# Mutating a nanobody against Replication factor A protein 3

The target is Replication factor A protein 3 from Jimgerdemannia flammicorona.

Target sequence: MIDLDAFSPTQIPMEATPRINSELRSQYCGQIVRIVSKVIRIDGKIATIEAPDSTQVQVTMADDSQWGTLYVELIARVESNLSLTELASTDFGDSFDMELANKVVLACQQYRDIF

Starting nanobody, numbered sequentially along the chain: DVQLVESGGGLVQAGGSLRVSCAASGRKRIILSYGWFRQAPGKEREFVAAIALGPGSTYYADSVKGRFTISRDSAKNTVYLQMNSLKPEDTAVYYCAAARSRDVEALKSEEGYDYWGQGTQVTVSS

The two are predicted to dock like this:
Amino acid sequence: MIDLDAFSPTQIPMEATPRINSELRSQYCGQIVRIVSKVIRIDGKIATIEAPDSTQVQVTMADDSQWGTLYVELIARVESNLSLTELASTDFGDSFDMELANKVVLACQQYRDIF
Amino acid sequence: DVQLVESGGGLVQAGGSLRVSCAASGRKRIILSYGWFRQAPGKEREFVAAIALGPGSTYYADSVKGRFTISRDSAKNTVYLQMNSLKPEDTAVYYCAAARSRDVEALKSEEGYDYWGQGTQVTVSS
């Protein structure tokens, strides 16, 4: 069914970076995900964050990472041991509604499952 | 680098009150918690109080509970220690400290803190 005479499909929009919580990590091994995080501790390059579902997750920070606020959104790769490797971060401030963030994750998953 | 500058120390009569402040500046490193420690002459430095960023996270040494209150002004990046009902045994150099951790057990020891101020002298006369 693929028509080789048509313009190359390499420009088809990629699926948006999925929003996850800690529980969903096992479904996204090897993939790049988006996760809102509360920073708990940083030891060298290893951070411990709290995901929207209240579970702590280990994150390997980028070499030049500069998290400036208590809450950050991470773009990260899910590793086979379910830790995350940071690719980018966005500061979300020192006050943020993690319960609402988790509801958004669950709603996005429900929408994805329907389609 | 993170710089911590204490102020507000001085001489006060027993039973009096004093507020010390700690202004945090510099930085490219997030600070998750602040603490106050004190060192009396000839003694080891001891934990006084800590506050973690976010709601509802303050901790106190037993010797100061009910008399001291730690607080933070998020807009000014400043931490305060309000000291009431002061006693001569509260005489010490008070140090501000900052940590890259919210872990309660870490916050009660010197080893849990990454940055330290120069200290401010508090003297309580009898």

All structures and effects described here come from comparing computed predictions, and none has been measured.

## Variant 1: R100→I

The binder's R100, in CDR3, rests against target I42, and their backbones share a hydrogen bond. With isoleucine here, predicted affinity falls sharply. The variant cannot be placed reliably on the target. Isoleucine could make the same backbone bond, so its shorter, branched side chain may be what disturbs the fit.

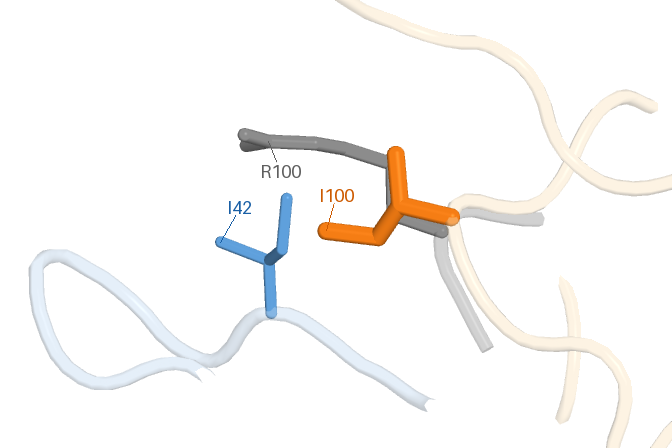
R100→I beside target I42, with the old side chain in gray, the new one in orange and target residues in blue. Here and below, any dashes link polar atoms that lie close in one sampled model; some don't hold up in repeat predictions, and the text doesn't count them.

## Variant 2: L53→F

In CDR2, L53 only grazes target L70 and D94. The phenylalanine variant ranks far worse than the incumbent, which is still the starting design. No dependable binding mode emerges, perhaps because a rigid ring needs more room than this site offers.

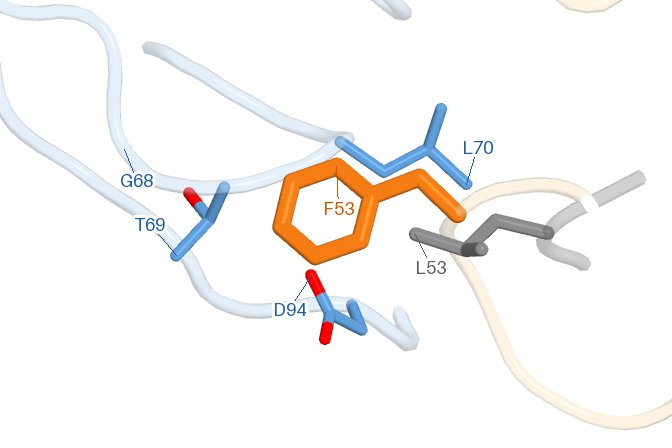
L53→F with target G68, T69, L70 and D94.

## Variant 3: L32→M

L32 of CDR1 makes a hydrophobic contact with target V39. Methionine is predicted to weaken binding greatly, and the nanobody's placement becomes uncertain. Both side chains are nonpolar, which suggests that leucine's shape matters as well as its hydrophobicity.

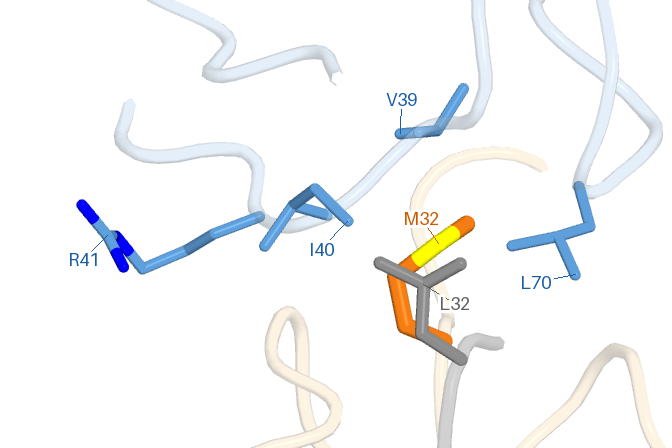
L32→M with target V39, I40, R41 and L70.

## Variant 4: L32→E + S101→A

This pair alters L32, which lies against target V39, and CDR3's S101, which touches target R41. Computed binding goes down steeply, leaving no trustworthy contacts to inspect. Burying a charge beside valine is a plausible cost, but the effects of the two mutations cannot be separated.

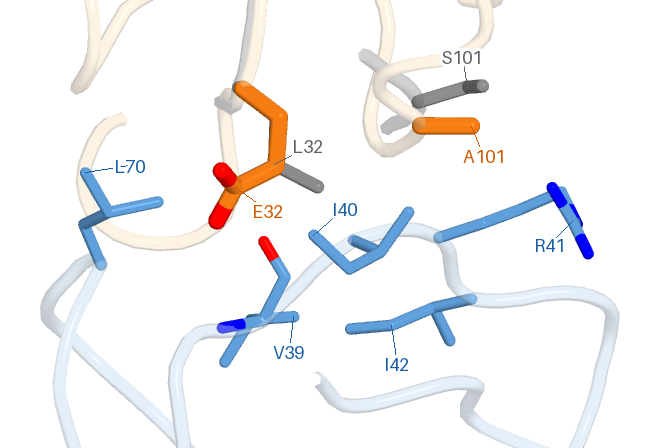
L32→E + S101→A laid onto the incumbent's pose, with target V39, I40, R41, I42 and L70.

## Variant 5: L53→F + S101→T

The binder's L53 lightly brushes target L70 and D94, while its S101 meets target R41. With phenylalanine and threonine in their places, the design ranks far worse, and its docking is unresolved. L53→F alone does similar damage, so this says little about threonine.

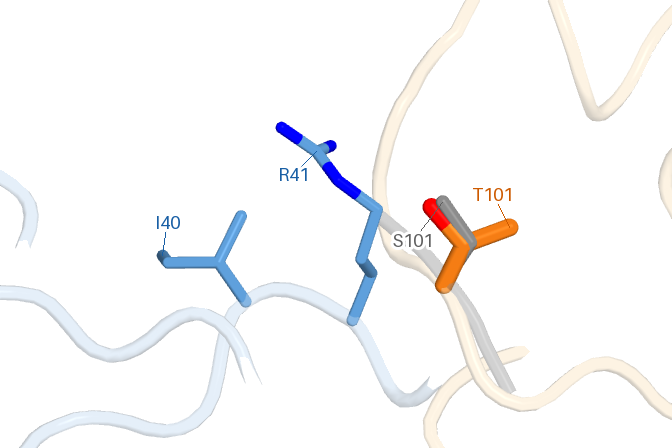
The S101→T mutation with target I40 and R41.

## Variant 6: I30→Y

I30, in CDR1, nestles against G68 and T69 in a target loop. Tyrosine brings a large fall in predicted affinity. The complex has no reliable geometry, possibly because the long, polar-tipped aromatic group cannot fit where a compact aliphatic one sits. The starting design remains the incumbent.

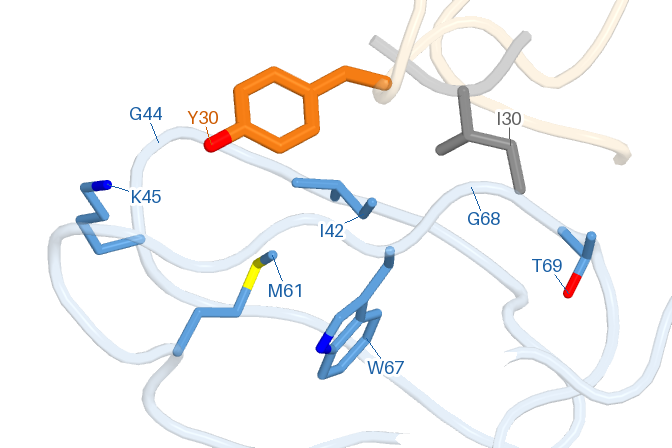
I30→Y among target residues including I42, W67, G68 and T69.

## Variant 7: D114→N

D114 belongs to CDR3 but has no persistent contact with the target. When it becomes a neutral asparagine, predicted affinity rises, and this variant becomes the incumbent.

N114 also stays clear of the target. Elsewhere, binder I30 gains contact with target W67, while binder S101 loses contact with target R41. A shift in loop conformation or overall charge may be responsible, though the contacts give no direct explanation.

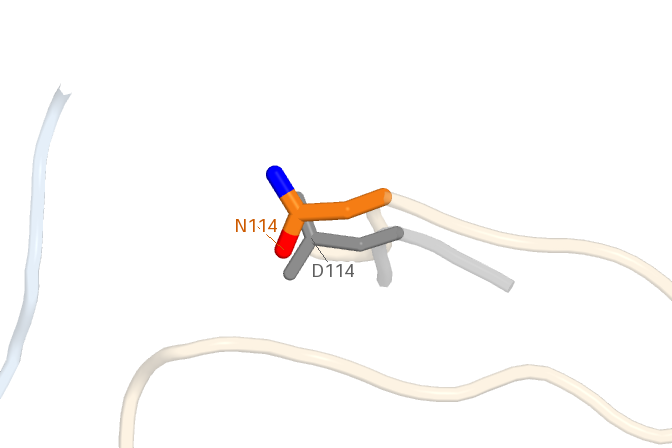
D114→N, with no target residue near enough to draw.

## Variant 8: D103→E

D103 in CDR3 forms a salt bridge with target R41. Lengthening it to glutamate is predicted to strengthen binding, so the mutation joins D114→N in the incumbent.

E103 keeps the salt bridge and also leans on target I40, and binder S101 regains its contact with R41. The extra methylene probably adds packing surface while keeping the charges paired.

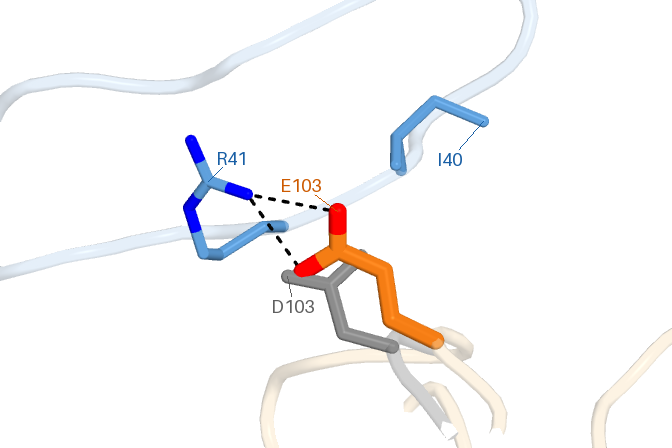
D103→E with target I40 and R41.

## Variant 9: S101→I

The binder's small, polar S101 sits against target R41. Isoleucine in its place sends computed binding far down. I101 still touches R41, but binder E103 loses its contact with target I40. The added bulk may displace neighboring parts of CDR3, and losing the hydroxyl could also matter.

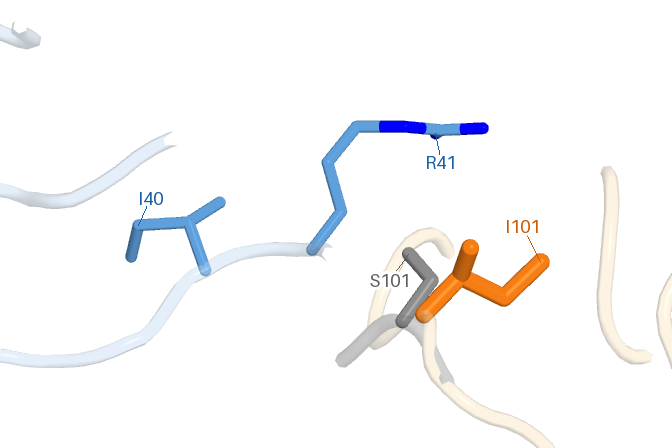
S101→I with target I40 and R41.

## Variant 10: L53→V + G54→F

In the incumbent's CDR2, L53 now presses against target L70 and D94, and G54 skims the same residues. The double mutant ranks far worse and has no credible docked arrangement. Replacing glycine with a large ring could crowd the interface or restrict the loop's backbone, although this variant isolates neither mutation.

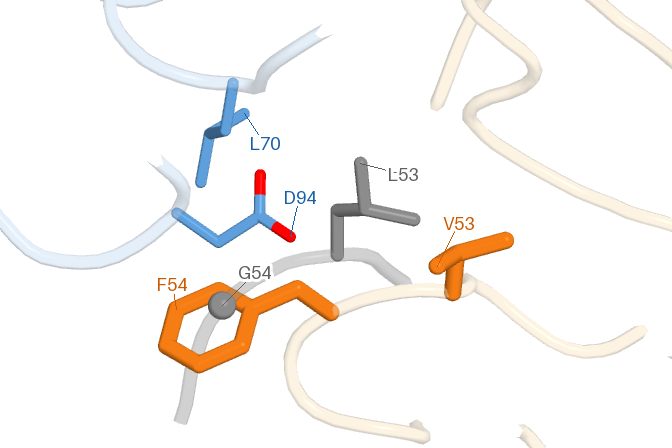
L53→V + G54→F with target L70 and D94.

## Variant 11: R29→V + L53→V

R29 in CDR1 makes no lasting target contact, whereas L53 in CDR2 meets target L70 and D94. With valine at both positions, computed binding goes up, and both mutations pass into the incumbent.

V29 remains off the interface, V53 keeps only the D94 contact, and binder R102 gains packing against target K38. Neither mutation can be credited alone. Still, valine at 53 is tolerated here, which points to G54→F as the likelier problem in the previous variant.

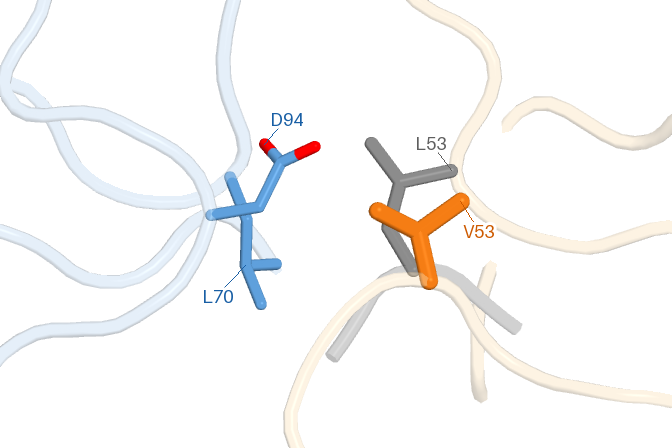
The L53→V mutation with target L70 and D94.

## Variant 12: I30→V

The binder's I30 lies along target W67, G68 and T69. Trimming it to valine leaves predicted affinity about the same, and the incumbent keeps isoleucine.

V30 retains these contacts and adds a backbone hydrogen bond with W67, while binder L32 reaches target I40. Together with the tyrosine result, this suggests that the site suits compact, branched aliphatic residues.

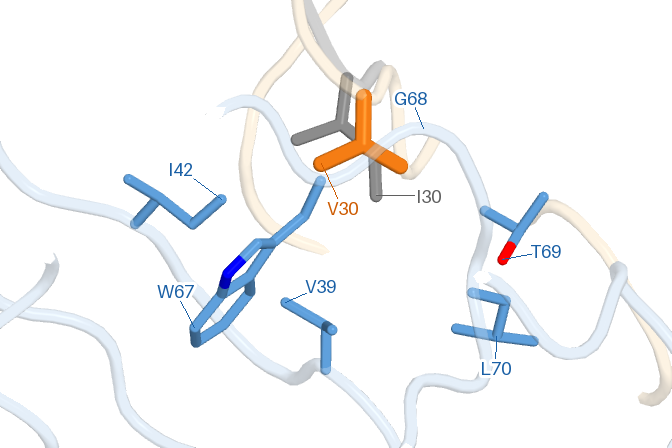
I30→V with target residues including W67, G68 and T69.

## Variant 13: K28→R

K28 in CDR1 makes only glancing contact with target Q66. The arginine variant ranks level with the incumbent and is not carried forward. R28 lies more fully against Q66, but the charge is unchanged, and such a peripheral contact probably contributes little.

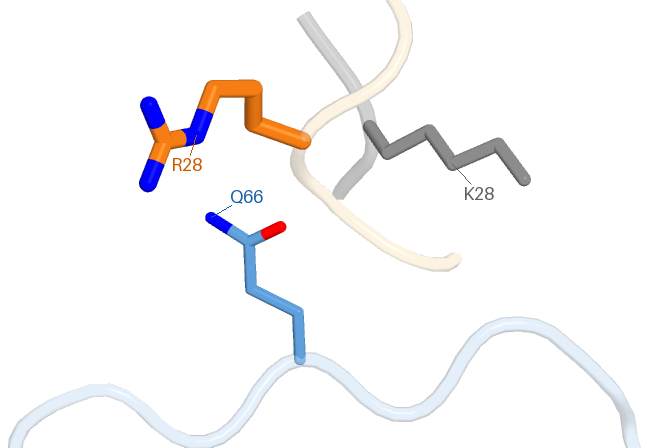
K28→R beside target Q66.

## Variant 14: A106→D

A106 in CDR3 does not consistently touch the target. With aspartate here, computed binding holds roughly steady, so the incumbent stands.

D106 forms a salt bridge with target R41. However, the bridge from binder framework residue R72 to target D94 disappears, as does the packing of binder R102 against target K38. These changes may cancel, or R41 may gain little from another partner when binder E103 already pairs with it.

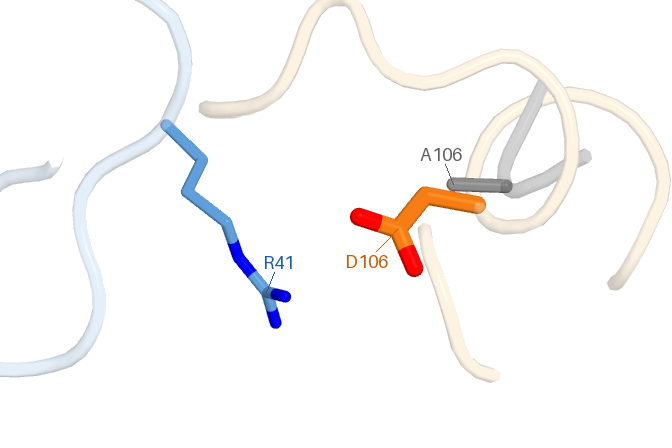
A106→D beside target R41.

## Variant 15: E103→L

The binder's E103 lies against target I40 and R41 and makes a salt bridge with the latter. On changing it to leucine, predicted affinity falls a long way, and the mutation is dropped.

L103 preserves the I40 contact but no longer engages R41. Aspartate offers the bridge, leucine the I40 contact and glutamate both, so the negative charge appears central, with packing a further benefit.

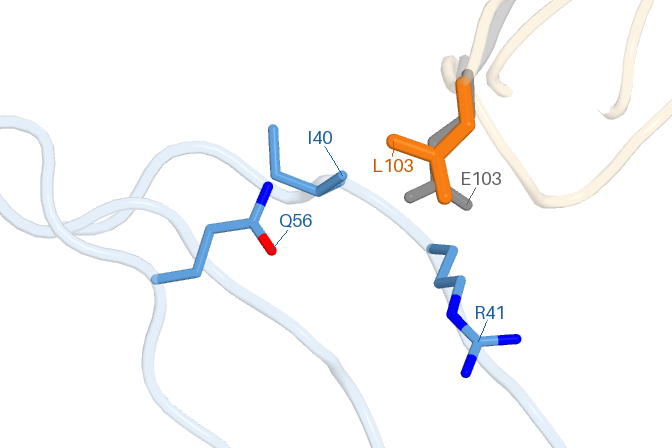
E103→L with target I40, R41 and Q56.

## Variant 16: E111→G

E111, another acidic CDR3 residue, has no stable partner on the target. Glycine leaves predicted binding essentially unchanged, and the incumbent is retained. G111 makes no regular contact either. The contrast with position 103 suggests that a charge's value depends on what it faces.

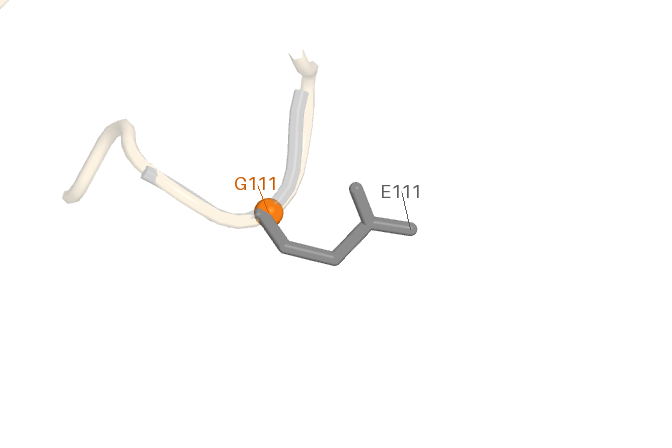
E111→G, with no target residue close enough to show.

## The final design

The best design is variant 11, which carries R29→V + L53→V + D103→E + D114→N. It ranks far better than the starting nanobody, and its interface is predicted with confidence.

Final sequence: DVQLVESGGGLVQAGGSLRVSCAASGRKVIILSYGWFRQAPGKEREFVAAIAVGPGSTYYADSVKGRFTISRDSAKNTVYLQMNSLKPEDTAVYYCAAARSREVEALKSEEGYNYWGQGTQVTVSS

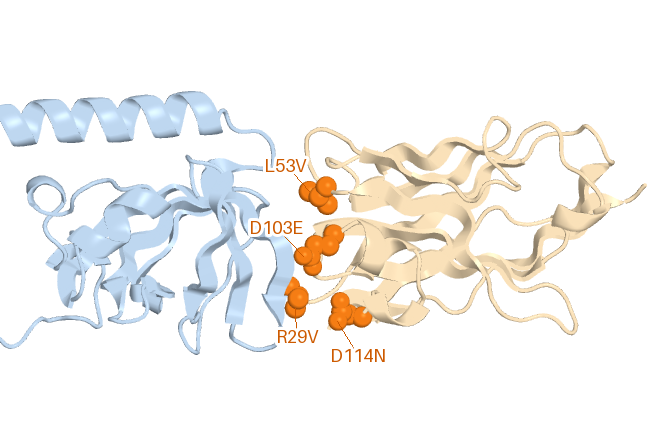
The final complex, with the target in pale blue, the binder in pale orange and side chains that differ from the start as orange spheres.

## What this target wants from a binder

The predictions favor a CDR3 that runs along the target strand from K38 to I42. Binder R100 and R102 make backbone hydrogen bonds with target I42 and I40, respectively, and also pack against them. R102 sits near the like-charged target K38, but no variant tests whether that is costly. The clearest preference is for glutamate at binder position 103, which both pairs with target R41 and reaches I40. At binder position 101, small serine is favored over isoleucine.

In the other binder loops, the predictions favor modest aliphatic side chains: isoleucine or valine at 30 against target W67 to T69, and leucine at 32 against target V39. Valine fits at binder position 53, beside target D94, which also pairs with framework R72. The retained V29 and N114 each remove a charge away from the contact surface, and their roles remain unexplained.

The predictions argue against aromatic rings at binder positions 30 and 53, and probably 54, and against isoleucine at 100 or 101, methionine at 32 and loss of the acid at 103. Added contacts at binder positions 28 and 106 bring no clear predicted gain, so a new interaction should be judged by its effect on the whole interface.